Mutating a minibinder against a bacterial amidase

The target is N-acetylmuramoyl-L-alanine amidase from a Caulobacteraceae bacterium.

Target sequence: MRQITHLVVHCTATPKNTTIASIRRYWKEALGWKSVGYHKIIEANGNIVQLAPDSAITNGVQGHNSTSLHVCYIGGKDEDDRTIGQRQAIAAVLLGWLQKYPKARICGHRDFAGVTKDCPRFSAEKEYGYLYLTAAGKPPQV

Starting binder: SEEEEIKEMMKLARKMIKENKPKDYESKAKLVIQIHEMLRQNGVDVDVRPKIMKLVNKILFGL

The predicted pose of the binder on its target:
């Protein structure tokens, strides 16, 4: 079982109506990837689509993927345009992962060193840090 | 006062928690955001999500 240290939030940096099929095509044809970018992707209506099992290493953040789980919302082309359903779905995914990996840290793609893009268009730590107050009952360690 | 307004809004949050009775961790996370967005629409600008989560834990899970 992989040791997970980071739960990483992403956006596709696309319009909200972008399809999962077009995103998979981009990974394969434009980037040459043989695997997916994220474990779970969240559609504009809040639907959660699992693209890879949690045990798989995905291509979410170069250099950090062996210890990370990745969730992504479709959107974020120019700004944080999450629907309420997407906001709720990301929270649910992160909370479920925190049950398995209670010491993992919530972060965004932009929070890794050397990343210049503004993915996912908000501070994931500020937005979702309250989830550390889960049924596990433990606040994040300093 | 701003403190009195937040106190009244937290009473509404308590009522919503009792009415919705989330059954699992996913429903709990979703309810916190639902309450937060409703409070923001009623003029609460302070980020009260930690307070709402603590209240959910206390009311529904005895934490």
């Amino acid at each position: 079982m992989r040791q997970i240290t980071h739960l990483v939030v992403h956006c596709t940096a696309t319009p909200k109506n972008t399809t999962i099929a077009s995103i998979r095509r981009y990974w394969k044809e434009a980037l040459g990837w043989k695997s997916v970018g994220y474990h779970k992707i969240i559609e504009a209506n809040g639907n959660i689509v699992q693209l890879a099992p949690d045990s798989a290493i995905t291509n979410g953040v170069q250099g950090h993927n062996s210890t990370s789980l990745h969730v992504c919302y479709i959107g974020g082309k120019d700004e944080d345009d999450r629907t309420i359903g997407q906001r709720q779905a990301i929270a649910a995914v992160l909370l479920g992962w925190l049950q398995k990996y209670p010491k993992a840290r919530i972060c965004g793609h932009r929070d890794f060193a050397g990343v210049t893009k503004d993915c996912p268009r908000f501070s994931a730590e500020k937005e979702y840090g309250y989830l550390y107050l889960t049924a596990a009952g433990k606040p994040p360690q300093v | 006062s701003e403190e009195e307004e937040i106190k009244e809004m937290m009473k509404l949050a308590r009522k919503m928690i009792k009415e919705n009775k989330p059954k699992d961790y996913e429903s709990k996370a979703k309810l916190v955001i639902q309450i937060h967005e409703m409070l923001r629409q009623n003029g609460v600008d302070v980020d009260v999500r930690p307070k709402i989560m603590k209240l959910v834990n206390k009311i529904l899970f005895g934490l």

All structures and outcomes here are computed predictions, and none comes from an experiment.

Q: Do the mutations K30->D and Q34->E disrupt the binder's association with the target?

A: Yes, association is predicted to be severely disrupted relative to the starting binder, our reference. On binder helix 2, K30 rests against the target's Q88 and hydrogen-bonds to its backbone, while Q34 grazes the same residue. The mutant has no reliable pose. A short, acidic aspartate probably cannot replace lysine's reach, though either mutation could be responsible.

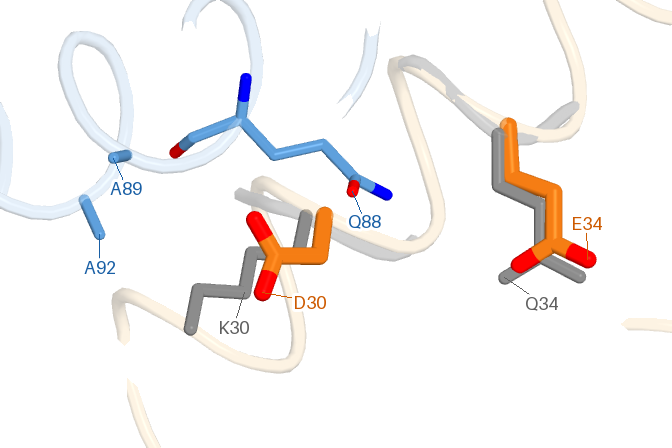
K30->D and Q34->E overlaid on the reference pose near target Q88, A89 and A92, with old side chains gray, new ones orange and target residues blue. These views use one predicted model apiece and draw its polar contacts as dashes; some don't hold up in repeat predictions, and the text doesn't count them.

Q: Were the binder to carry E37->L, R49->K and P50->K, how would it fare?

A: Likely far worse than the reference. E37 on helix 2 forms a salt bridge with the target's R87. On helix 3, R49 bridges to target E127 and bonds to its backbone, and both R49 and P50 lie against target Y130. No dependable pose emerges, perhaps partly because leucine cannot pair with a charge.

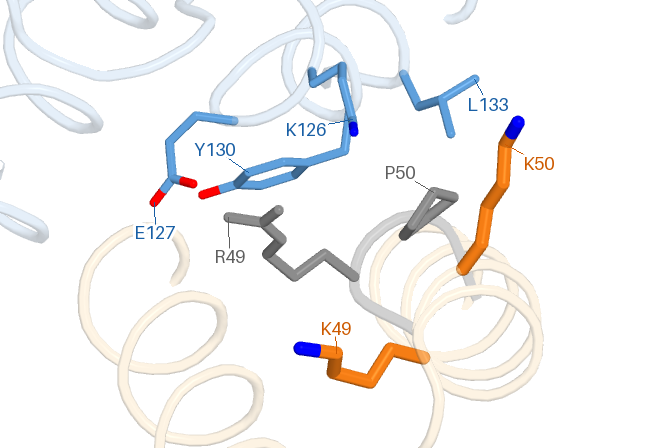
R49->K and P50->K overlaid on the reference pose near target K126, E127, Y130 and L133.

Q: Do V32->S and P50->F reduce the binder's affinity for the target?

A: No, they raise predicted affinity greatly, and this mutant becomes the reference. On helix 2, S32 trades valine's contact with the target's Y130 for a hydrogen bond to target T134. F50 covers target G129 as well as Y130, plausibly because a glycine leaves room for a flat ring. Removing proline may also steady helix 3.

The pose shifts too. Binder E26 and A29 let go of target A92 and A91, while binder Y25 leaves target L95 for G137, K138 and the backbone of T134. Neither mutation can take sole credit.

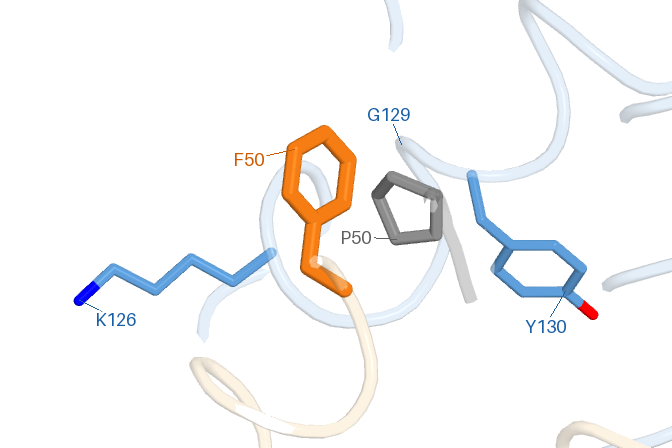
P50->F near target K126, G129 and Y130, with the old binder overlaid on the new pose.

Q: Do R49->K and F61->L disrupt association?

A: Yes, severely, according to the prediction. K49 keeps the salt bridge to the target's E127, and L61 on helix 3 touches target T134 and G137 just as phenylalanine does. The contacts do not explain the drop.

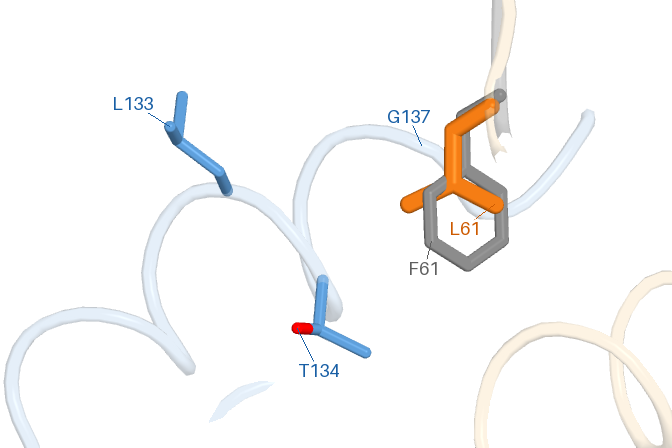
F61->L beside target L133, T134 and G137.

Q: How would the binder fare with H36->R and R40->N?

A: Likely much worse than the reference. Both sit on helix 2. H36 bonds to the backbone of the target's E127 and leans on target Y130. R40 bridges to target D80, though close to the like charges of R82 and R87. The mutant cannot be placed with confidence, and a long arginine may fit histidine's niche poorly.

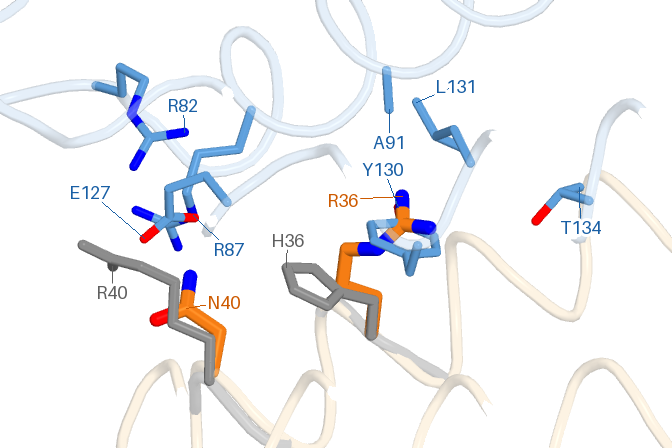
H36->R and R40->N overlaid on the reference pose near target R82, R87, E127 and Y130.

Q: Do Y25->W, D47->S and R49->K reduce affinity?

A: Yes, they reduce predicted affinity. W25 on helix 2 adds contact with the target's L95 but lacks tyrosine's hydrogen bond to target Q99. S47 on helix 3 gives up a salt bridge to target K126, and binder F50 slips off target Y130. K49 still pairs with target E127. The lost polar links may outweigh the added bulk.

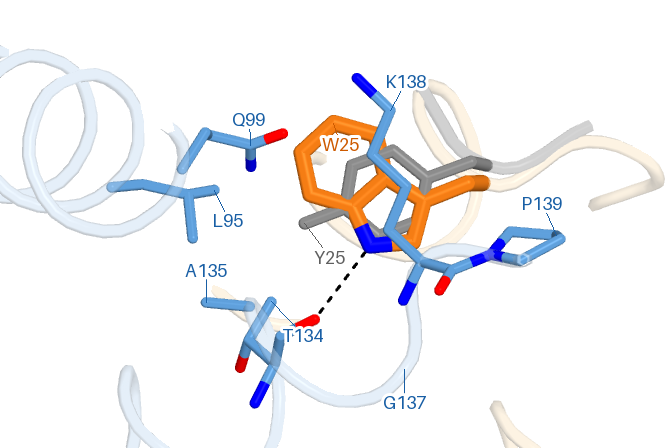
Y25->W among target L95, Q99, T134 and G137 to P139.

Q: Do S32->R, I33->M and D47->E disrupt association?

A: Yes, the predicted disruption is severe, with no trustworthy pose. In the reference, S32 bonds to the target's T134, I33 nestles against target Q88 and A91, and D47 pairs with target K126. Arginine may crowd a spot suited to serine, but its effect is not isolated.

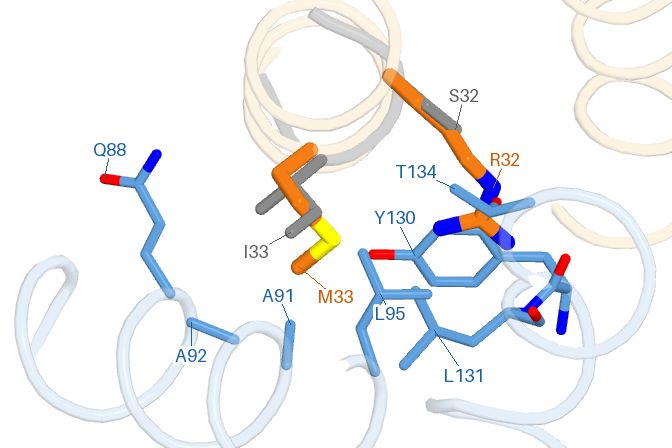
S32->R and I33->M overlaid on the reference pose near target Q88, A91, Y130 and T134.

Q: Were the binder to carry D47->E and R49->Y, how would it fare?

A: Likely far worse than the reference. These helix 3 residues make neighboring salt bridges to the target's K126 and E127. Glutamate lengthens one partner and tyrosine removes the other's charge, which may be why no convincing pose appears.

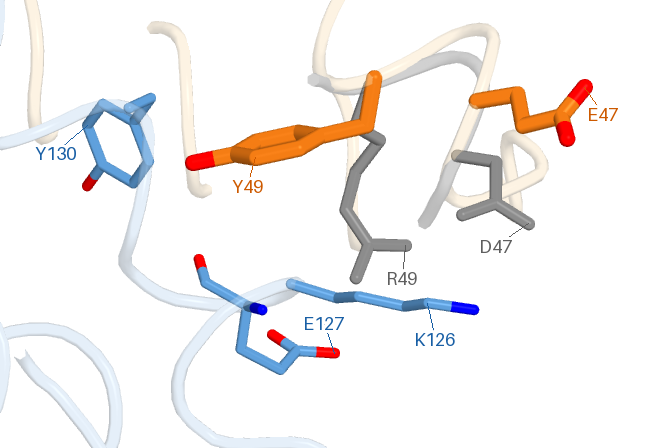
D47->E and R49->Y overlaid on the reference pose near target K126, E127 and Y130.

Q: Do R49->M and F61->L reduce affinity?

A: Yes, predicted affinity falls sharply, and the pose is unresolved. Methionine cannot form a salt bridge with the target's E127, and leucine offers target T134 and G137 less surface. Both mutants with L61 do very poorly, hinting that the ring matters, although both also alter binder R49.

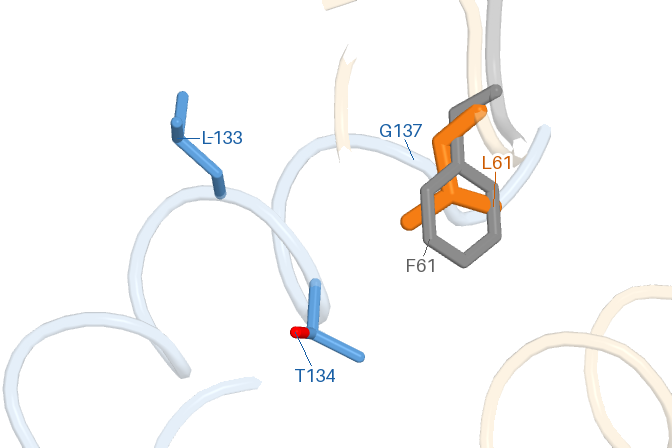
F61->L overlaid on the reference pose near target L133, T134 and G137.

Q: Do Y25->D, F50->Y and N57->Y disrupt association?

A: Yes, association is predicted to weaken. D25 loses tyrosine's whole grip on the target's Q99, T134 and G137 to P139. On helix 3, Y57 touches target L133 and T134 but drops asparagine's hydrogen bonds to T134 and the Y130 backbone. Binder F61 also leaves target G137. Y50 adds contact with target L133, apparently too little to compensate.

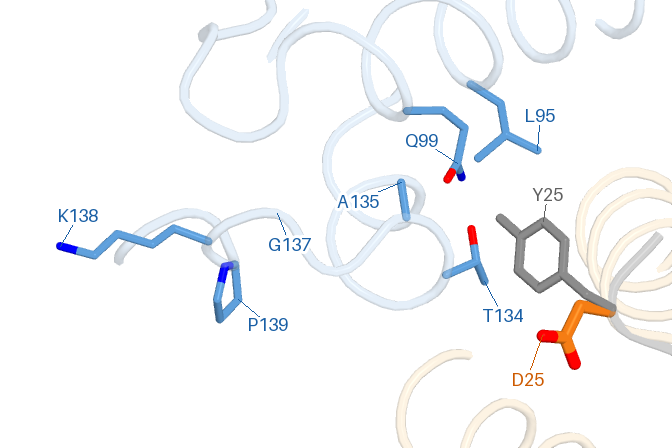
Y25->D near target Q99, T134 and G137 to P139.

Q: How would the binder fare with R40->Y, L55->K and L63->V?

A: Likely better than the reference, so this mutant takes its place. Y40 still lies against the target's R87. It forfeits the salt bridge to target D80 but no longer puts a positive charge beside target R82 and R87, and aromatic rings generally sit well against arginine. Binder F50 also gains contact with target L133. Neither K55 on helix 3 nor V63 at the tail engages the target steadily, so Y40 is the plausible, unproven, source of the gain.

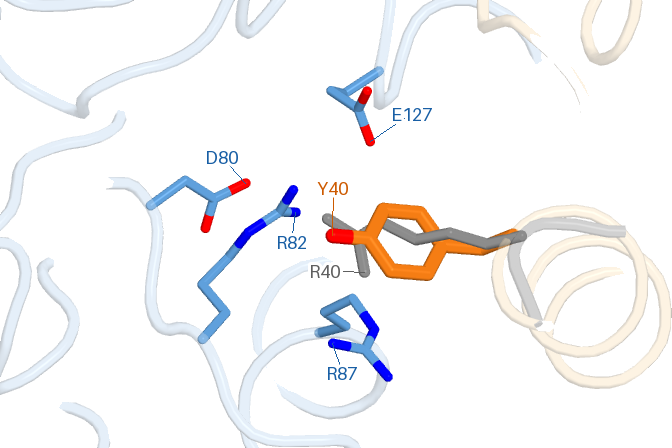
R40->Y among target D80, R82, R87 and E127.

Q: Do E26->F and E37->Q reduce affinity?

A: Yes, they greatly reduce predicted affinity. Binder position 26 makes no lasting contact either way. Q37 stays against the target's I84 and Q88, but the salt bridge to target R87 becomes a hydrogen bond. Binder R49 now sits near that positive charge, and binder H36 loses its bond to target E127. An acid at 37 may be needed to offset R87.

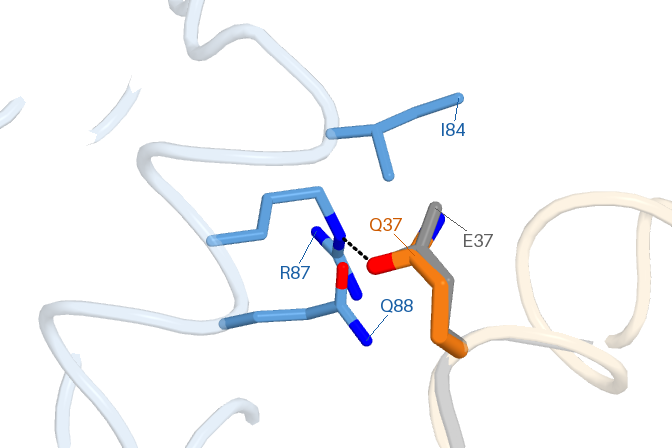
E37->Q beside target I84, R87 and Q88.

Q: Do Y25->W, H36->M and E37->Y disrupt association?

A: Yes, association is predicted to suffer badly. W25 loses the hydrogen bond to the target's Q99, and M36 the one to target E127's backbone. Y37 bonds to target Q88's backbone but cannot neutralize target R87, which binder R49 again approaches. Binder F50 also leaves target Y130 and L133. Larger, greasier side chains seem poor substitutes for these polar pairings.

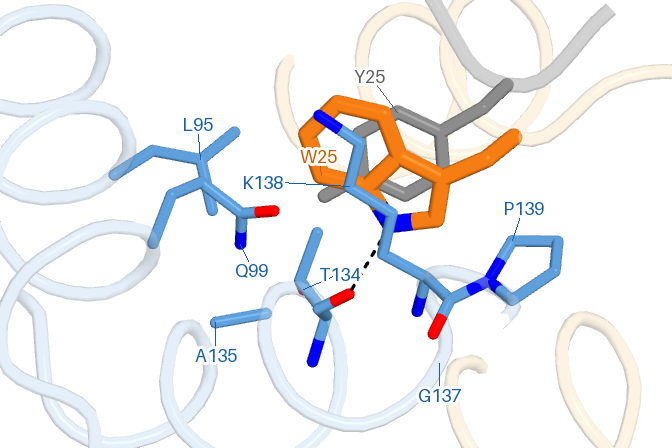
Y25->W near target L95, Q99, T134 and G137 to P139.

Q: Were the binder to carry Y25->W, Y40->A and R49->A, how would it fare?

A: Likely worse than the reference. W25 again touches the target's L95 without bonding to Q99, A40 only brushes target R87, and A49 abandons target E127. The decline is milder than for several mutants that retain a charge at 49, suggesting that this salt bridge is not the whole story.

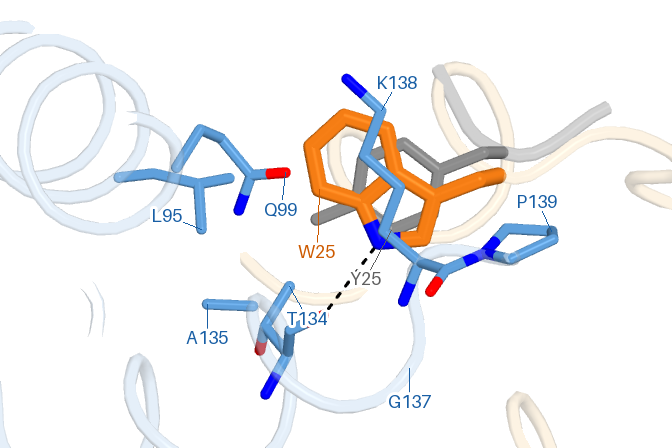
Y25->W beside target L95, Q99, T134 and G137 to P139.

Q: Do Y25->F, I33->K and F50->L reduce affinity?

A: Yes, predicted affinity drops steeply, with no credible pose. F25 lacks the hydroxyl for hydrogen bonding, K33 brings a charge to the spot by the target's Q88 and A91, and L50 removes the ring spanning target G129, Y130 and L133. Any of these could contribute.

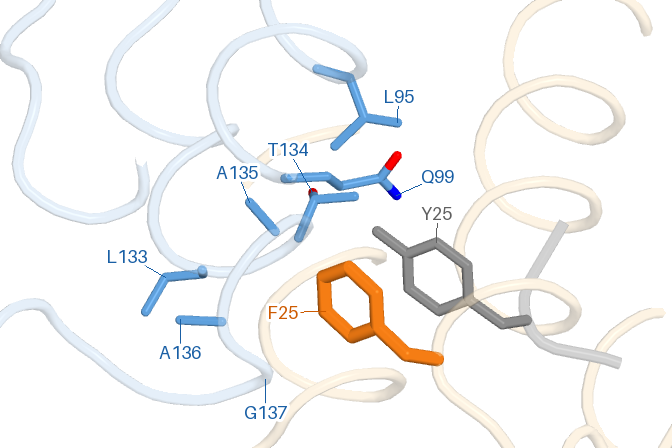
Y25->F overlaid on the reference pose near target L95, Q99, T134 and G137.

Q: Do Y25->L and Q41->E disrupt association?

A: Yes, the predicted disruption is large. On helix 2, E41 turns a glancing contact into a salt bridge with the target's R87. L25, however, keeps only target K138 and P139, losing G137 and the hydrogen bonds to Q99 and T134. The new charge pair apparently cannot make up for that.

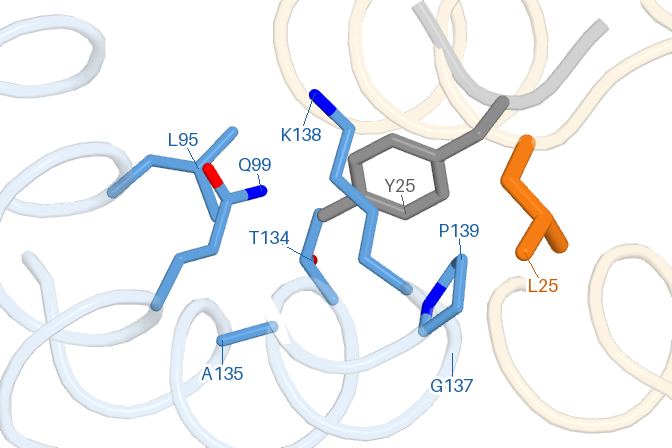
Y25->L near target Q99, T134 and G137 to P139.

The best design carries V32->S, P50->F, R40->Y, L55->K and L63->V. It is predicted to do far better than the starting binder, with a confidently modelled interface.

Final binder: SEEEEIKEMMKLARKMIKENKPKDYESKAKLSIQIHEMLYQNGVDVDVRFKIMKKVNKILFGV

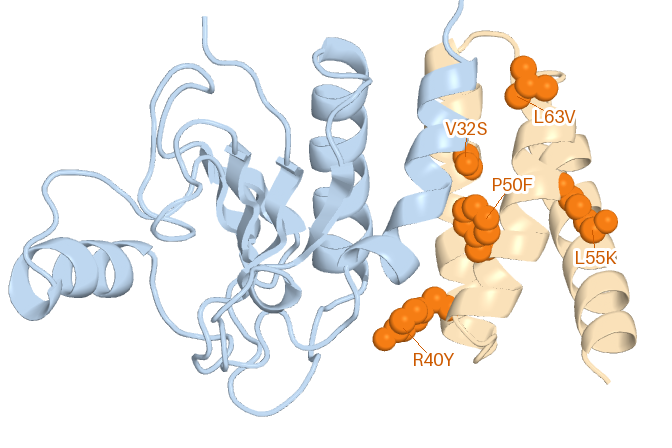
The final complex, with the target pale blue, the binder pale orange and side chains that differ from the start as orange spheres.

Because the mutations come in groups, preferences at single positions remain inferences. On binder helix 2, the predictions favor tyrosine at 25 to bond with target Q99 and T134, a small polar serine at 32 for T134, hydrophobic isoleucine at 33 against Q88 and A91, and histidine at 36 for the E127 backbone. Near target R87, they favor an acid at 37 and a neutral ring at 40.

On binder helix 3, they favor D47 and R49 opposite target K126 and E127, phenylalanine at 50 and 61 over the surfaces around target G129 and G137, and asparagine at 57 to bond with target T134. Binder V46, M53 and K54 add packing against the same target helix. The predictions argue against crowding position 32, shrinking the aromatic side chains, leaving target R87 without an acidic partner, and trading hydrogen bonds for bulk.